Scientist: The target is an anti-sigma factor from Tissierellia, or possibly one domain of it.

Its sequence is: MDKIFVKFPSEKKYISTLRLSISSIANTISMDIENIEDLKVSISEVVNLFVDESEFFEISMDVFDDKIEIEVMPDISLLGIQEKEENKFALLILENLVDKVEFRENSVLLVKNKG

The starting minibinder has 94 residues: MLSPEEAARELMRRHGEGFREAFGDRSDTLVLAAAEVAYEVVREGKSPRELAEMALAYAKAEGLSPTHQKIFRVLVQAGVLVLEEDIRRRAASQ

Predicted complex (target, then binder):
């Protein structure tokens, strides 16, 4: 299991860099192309939940032989974020694209099997 | 109950940024299509399984990738929620 930790300014322009990074990392365990695309879309949805409200966010990726676990940690609390009407579509996407999504007070955990 | 066009407009108002990111130039067409599928689901009382089958059939016919097929299904589900909210709102005003 490899652990990768990165920090980004909370700006929309860095979402594409994060997506590329995730794609590259997922390829090291030969994740299926469809699963990689699901994960890339999912990470964009998560970051978009807070990107305009936070100053920075950190990403911790645990890379296993058969899955990737990603924890996204903005510098703000995520309490109440699931109750906002504008976030309901993003929550539905996450539930359908990744194997697990878990909201915590200051982070979101995503789990995607390699396929 | 809202028309498919009204539901599509509401979906774009609520979620348009996400749809444009996912579907690009095809966002308006696919949102209307999803609203039309959602309208039929609600009007005919279709089950969640039937919703999934109808959404998948449409998305495959349009040549959407597997990831985009999943997103389209979610869009149909969101359309059903919009339509059901409107039905409840109208019923509460009686």
């Amino acid at each position: 299991m490899d652990k990768i930790f990165v920090k980004f300014p909370s700006e929309k322009k860095y979402i594409s860099t994060l997506r590329l990074s995730i794609s590259s990392i997922a390829n090291t365990i030969s994740m299926d192309i469809e699963n990689i695309e699901d994960l890339k879309v999912s990470i964009s949805e998560v970051v978009n939940l807070f990107v305009d409200e936070s100053e920075f966010f950190e990403i911790s990726m645990d890379v296993f032989d058969d899955k990737i676990e990603i924890e996204v940690m903005p510098d703000i609390s995520l309490l109440g974020i699931q109750e906002k009407e504008e976030n309901k579509f993003a929550l539905l996407i996450l539930e359908n694209l990744v194997d697990k999504v878990e909201f915590r007070e200051n982070s979101v955990l995503l789990v995607k099997n390699k396929g | 109950m809202l028309s498919p066009e009204e539901a599509a407009r509401e979906l774009m108002r609520r979620h348009g940024e996400g749809f444009r990111e996912a579907f690009g130039d095809r966002s308006d067409t696919l949102v209307l299509a999803a609203a039309e599928v959602a309208y039929e689901v609600v009007r005919e009382g279709k089950s969640p399984r039937e919703l999934a089958e109808m959404a998948l059939a449409y998305a495959k016919a349009e040549g959407l990738s597997p990831t985009h097929q999943k997103i389209f299904r979610v869009l149909v589900q969101a359309g059903v929620l919009v339509l059901e909210e409107d039905i409840r709102r109208r019923a509460a005003s009686q």

What is the site like?

Colleague: It is mostly helical, with hydrophobic target residues such as F89, L92, I93 and L97 alongside acidic ones such as D38, E45 and E85. The binder faces it with helices 1 and 4. All the structures and binding outcomes here come from computation, not measurement.

Scientist: In binder helix 1, E21 lies near the like-charged target E45. What does E21→Q do?

Colleague: It is computed to be neutral, so the start remains the working design. Q21 hydrogen-bonds to target N48, but that and losing the negative charge apparently add little.

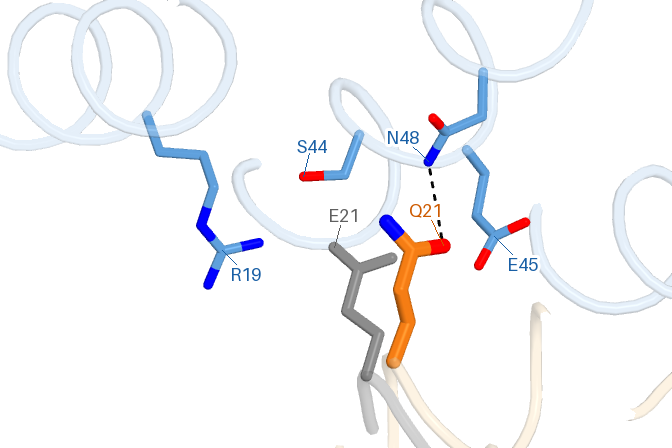
E21→Q, with the old side chain gray, the new one orange, and target R19, S44, E45 and N48 blue. The close-ups each come from a single predicted structure, whose polar contacts are dashed; the text goes by what most predictions agree on, which may be fewer bonds.

Scientist: Binder I71, in helix 4, only grazes target V41 and F89. How about I71→T?

Colleague: That is computed to be strongly unfavorable, and I71 stays. No reliable pose emerges, so I can only infer that a smaller, polar residue suits this spot poorly.

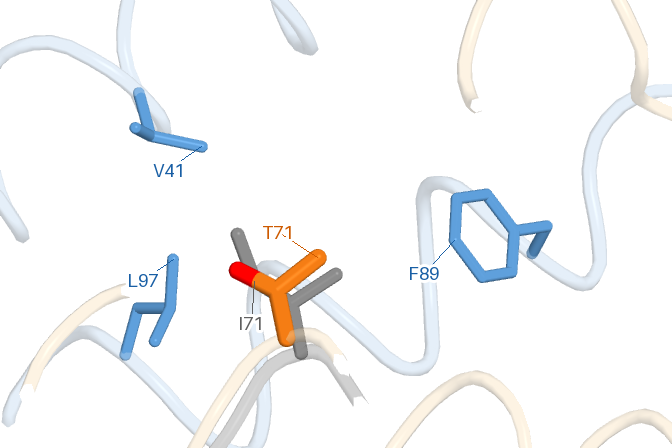
I71→T beside target V41, F89 and L97.

Scientist: And S93→R, at the end of binder helix 4, where serine makes no consistent target contact?

Colleague: The computed effect is neutral, and we keep serine. Arginine finds no lasting partner either.

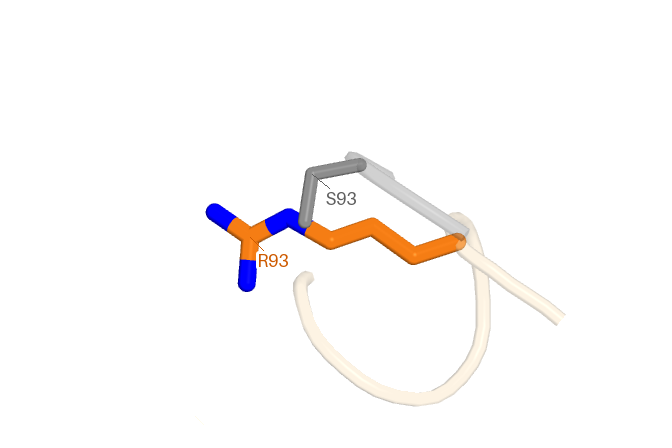
S93→R, with no target residue near enough to draw.

Scientist: What if I71→W puts tryptophan where isoleucine brushes target V41 and F89?

Colleague: It is computed to be highly unfavorable and is dropped. The binder cannot be placed with confidence. Taken with threonine, this suggests that the position needs a medium-sized hydrophobic residue.

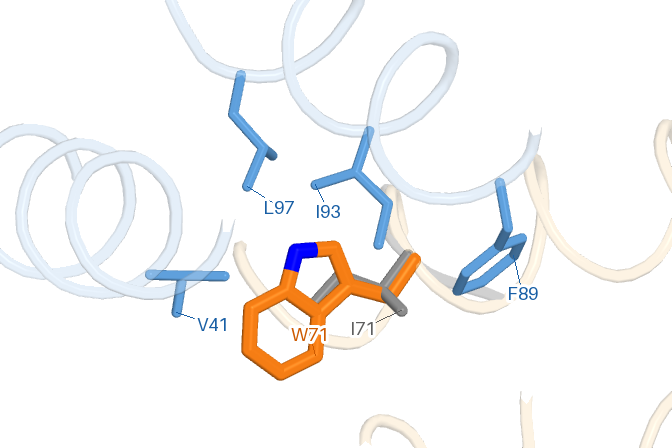
I71→W laid onto the earlier design's pose, with target V41, F89, I93 and L97.

Scientist: Binder H15, in helix 1, rests on target F89. Does H15→Y matter?

Colleague: It is computed to make little difference, so H15 stays. Tyrosine rests on the same residue, probably doing the same job.

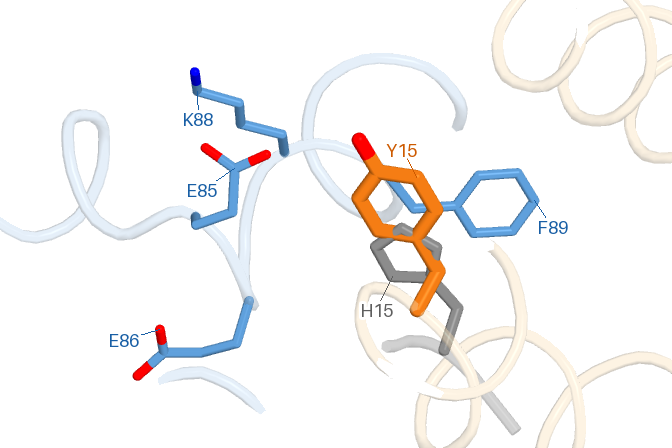
H15→Y with target E85, E86, K88 and F89.

Scientist: Back at the binder glutamate near target E45, what about E21→R?

Colleague: This swap is computed to be strongly favorable and enters the working design. R21 forms a salt bridge with target E45 and packs against N48. Turning repulsion into attraction likely explains why it does more than glutamine.

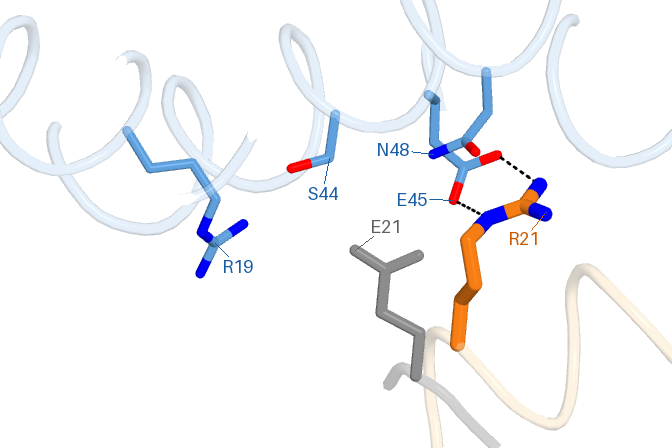
E21→R near target R19, S44, E45 and N48.

Scientist: Binder F19, in helix 1, leans on target F89. How does F19→I fare?

Colleague: It is computed to be favorable, and we carry it forward. I19 still meets target F89, while binder I71 gains contact with target I93. The smaller side chain may let the helices settle more snugly.

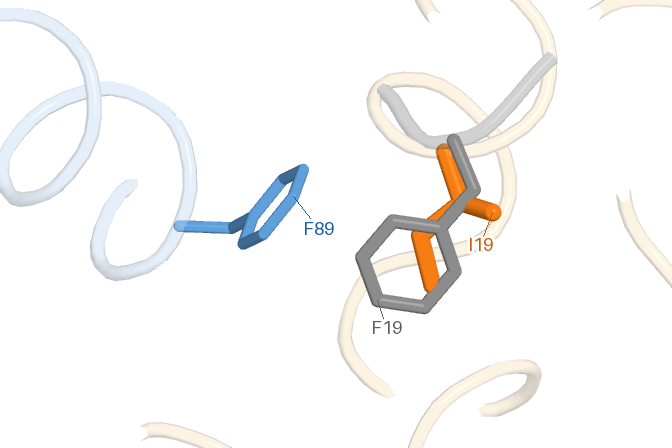
F19→I against target F89.

Scientist: Binder R21 now pairs with target E45 and touches N48. What happens with R21→E?

Colleague: The reversal is computed to be unfavorable, so R21 remains. Glutamate hydrogen-bonds to target N48 but loses the E45 bridge, and the bridges from binder R14 to target E85 and binder E17 to target K12 also disappear. Poorer charge pairing is the likely cost.

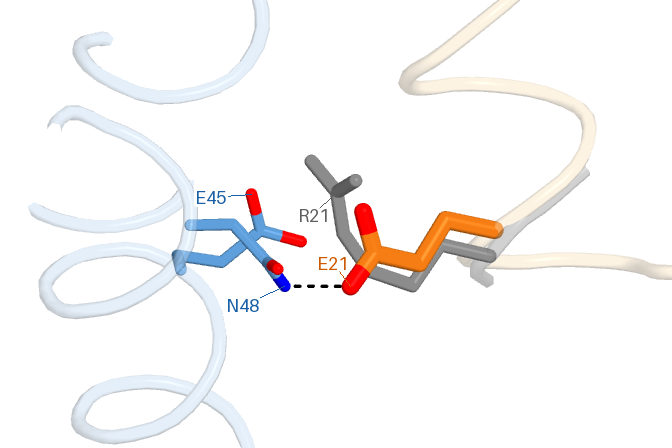
R21→E beside target E45 and N48.

Scientist: In binder helix 4, L75 also contacts target F89. What about L75→I?

Colleague: That is computed to be unfavorable, and leucine stays. Isoleucine still touches target F89, so the contacts don't explain it. Branching next to the backbone may fit this helix less well.

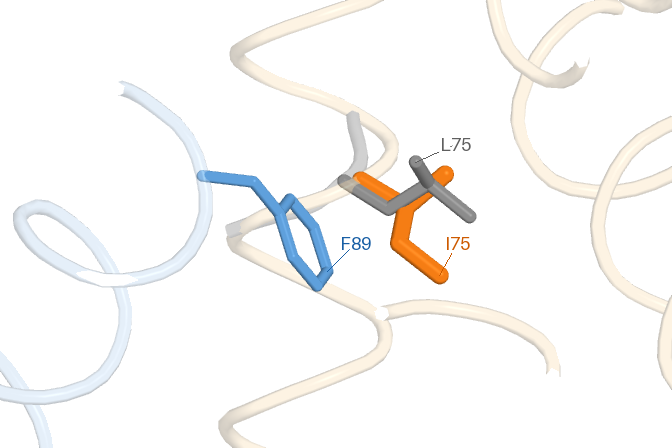
L75→I next to target F89.

Scientist: Binder A22, in helix 1, has no regular target partner. What comes of A22→N?

Colleague: Computed to be favorable, it joins the working design. N22 hydrogen-bonds to target E45, and binder H15 gains contact with target E86. These gains plausibly outweigh new like-charge approaches, of binder E17 to target D52 and between the two chains' E85 residues.

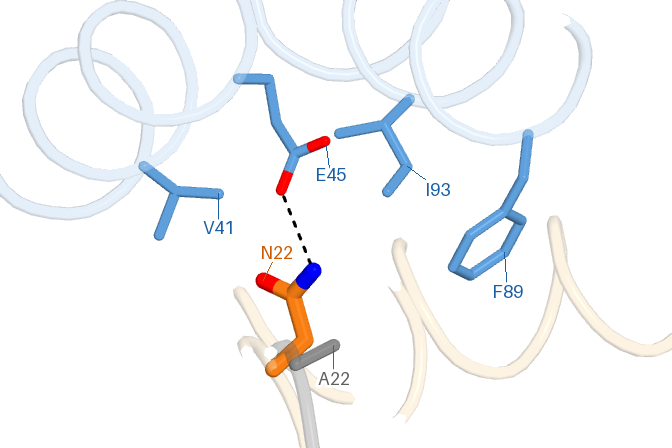
A22→N with target V41, E45, F89 and I93.

Scientist: And G18→A, where the glycine in binder helix 1 hardly reaches target F89?

Colleague: The design is computed to be about level, so glycine stays. Alanine does pack against target F89, but the added contact seems to count for little.

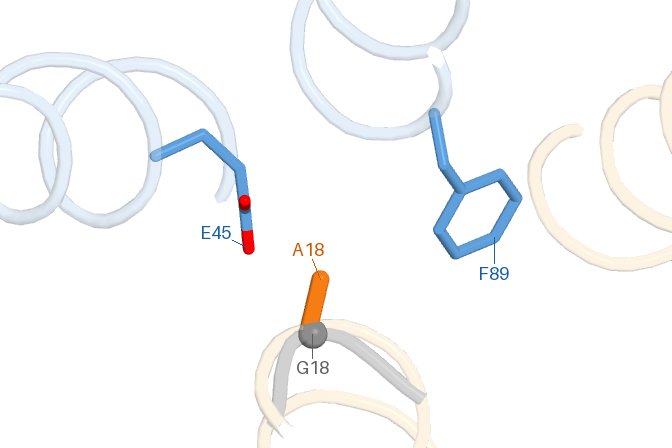
G18→A near target E45 and F89.

Scientist: Binder T67, in helix 4, touches target E37, V41 and L97 and hydrogen-bonds to D38. What does T67→V do?

Colleague: It is computed to be neutral and isn't adopted. Valine keeps those neighbors and packs against target D38 without the hydrogen bond, suggesting that shape matters more here than the hydroxyl.

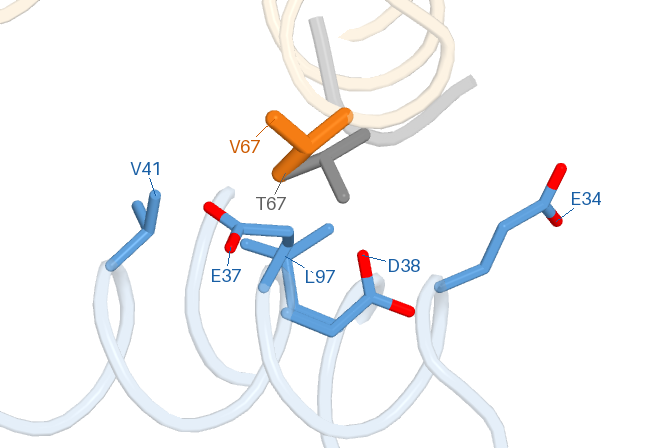
T67→V among target E34, E37, D38, V41 and L97.

Scientist: Binder V74, in helix 4, sits against target F89, L92, I93 and N96. What about V74→A?

Colleague: The swap is computed to be favorable and is kept. Alanine loses target N96 but holds the hydrophobic contacts. Binder Q77 now touches target L92 and hydrogen-bonds to N96, and binder R14 packs against target E85. Less bulk may let these neighbors approach.

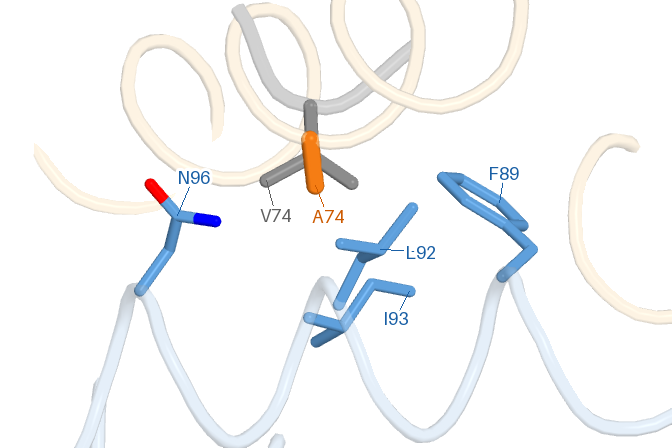
V74→A facing target F89, L92, I93 and N96.

Scientist: With that alanine against target F89, L92 and I93, how does A74→Y compare?

Colleague: It is computed to be very unfavorable, so alanine stays. Tyrosine touches target L92, I93 and N96 but loses F89, while binder R14 and H15 lose packing against target E85 and E86, respectively. The ring may wedge the surfaces apart.

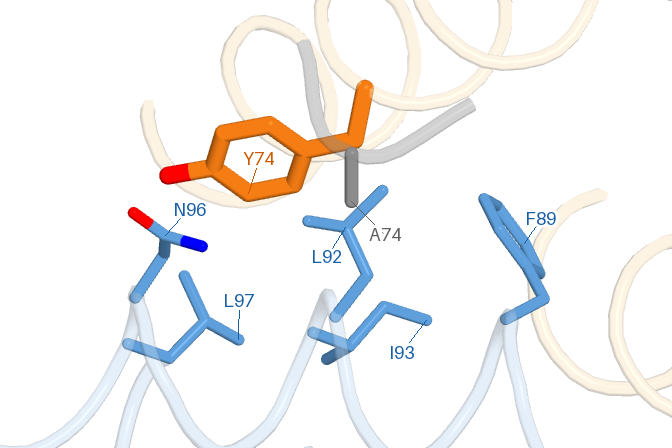
A74→Y with target F89, L92, I93, N96 and L97.

Scientist: What about R21→V, replacing the binder arginine that bridges to target E45 and touches N48?

Colleague: The computed outcome is neutral, and R21 is retained. Valine has no stable target contact, so the contacts don't explain this tolerance. Perhaps the bridge matters less now that binder N22 also engages target E45.

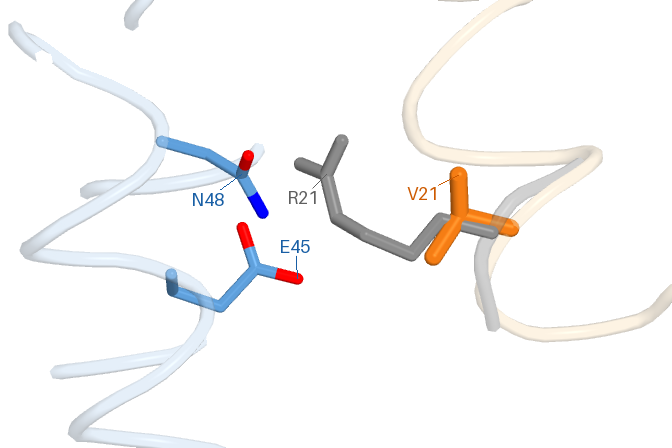
R21→V near target E45 and N48.

Scientist: And A74→K, at the binder alanine touching target F89, L92 and I93?

Colleague: Lysine is computed to be strongly unfavorable and is set aside. It reaches target L92 and N96 but loses F89 and I93, and binder T67 and I71 both lose target L97. A long, charged side chain probably fits this tight hydrophobic spot badly.

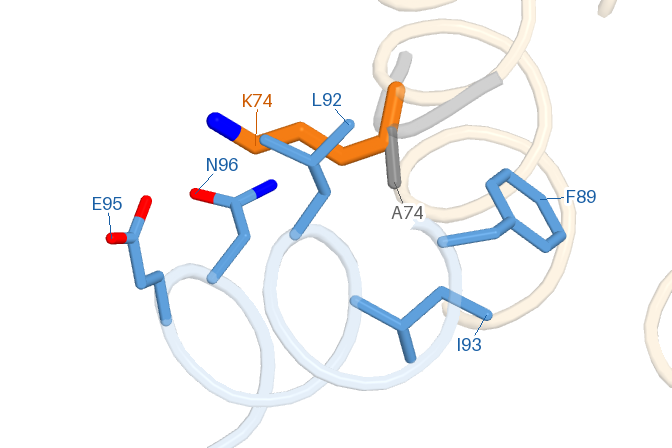
A74→K among target F89, L92, I93, E95 and N96.

Scientist: Binder L75 still lies against target F89. What follows from L75→A?

Colleague: It is computed to be neutral, leaving leucine in place. Alanine also contacts target F89. Isoleucine's cost may therefore reflect shape, though the working design differs between the two comparisons.

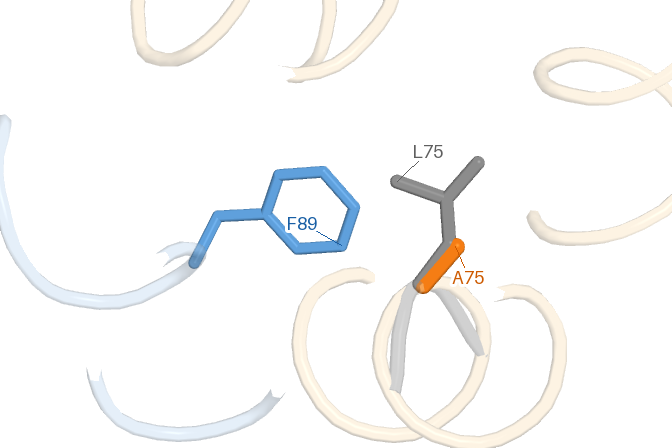
L75→A beside target F89.

Scientist: In binder helix 1, R13 forms a salt bridge with target E85. How does R13→L do?

Colleague: Little change is computed, and R13 stays. Leucine makes no persistent target contact. The bridge may be dispensable because binder R14 also pairs with target E85.

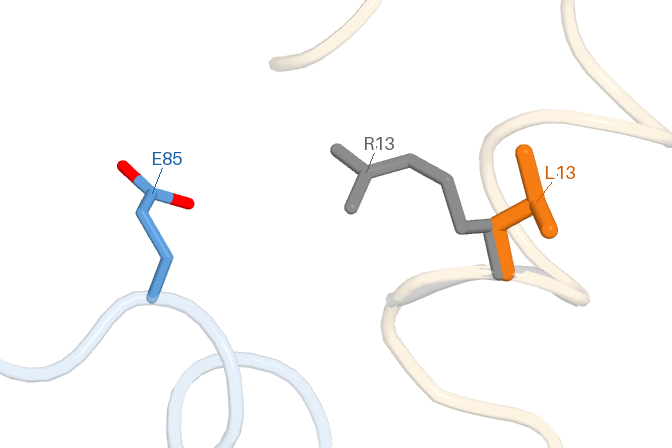
R13→L with target E85.

Scientist: What does A74→F do where binder alanine meets target F89, L92 and I93?

Colleague: It is computed to be highly unfavorable, so we keep alanine. Phenylalanine contacts target L92, I93, N96 and L97 but not F89, and binder R14, H15 and T67 each lose some packing. Since it is nonpolar, bulk looks like the problem it shares with tyrosine and lysine.

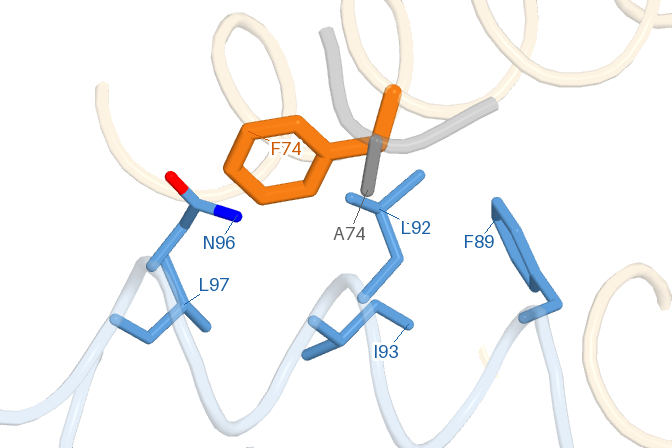
A74→F against target F89, L92, I93, N96 and L97.

Scientist: Which design is best overall?

Colleague: The one combining F19→I, E21→R, A22→N and V74→A. It is computed to be far more favorable than the start, with a confidently predicted interface.

Its sequence is: MLSPEEAARELMRRHGEGIRRNFGDRSDTLVLAAAEVAYEVVREGKSPRELAEMALAYAKAEGLSPTHQKIFRALVQAGVLVLEEDIRRRAASQ

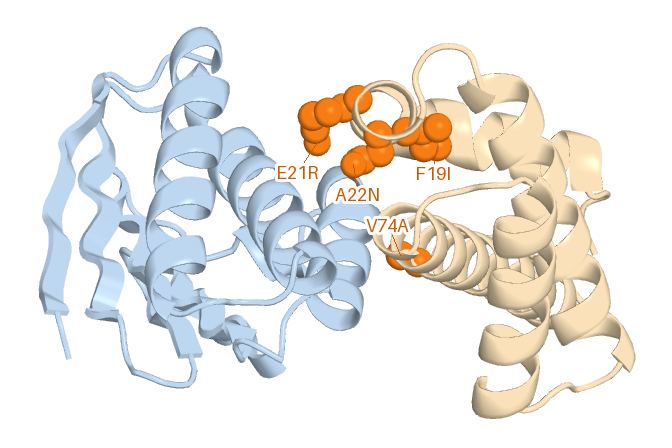
The whole final complex, with the target pale blue, the binder pale orange and side chains that differ from the start as orange spheres.

Scientist: So what does this target want from a binder?

Colleague: The predictions favor a close fit to its hydrophobic patch. On the binder, that means a small alanine at 74, isoleucine at 71 against target V41, I93 and L97, and isoleucine over phenylalanine at 19 against target F89.

They also favor partners for target E45: asparagine at binder position 22 and arginine at 21, though valine does about as well at 21 in the final design. Around these, binder R14 pairs with target E85, binder K70 with target E34 and D38, and binder R73 and Q77 hydrogen-bond to target N96, although no swap tests those residues.

The binder choices they disfavor are large side chains at 74, threonine or tryptophan at 71, isoleucine at 75 and a negative charge at 21.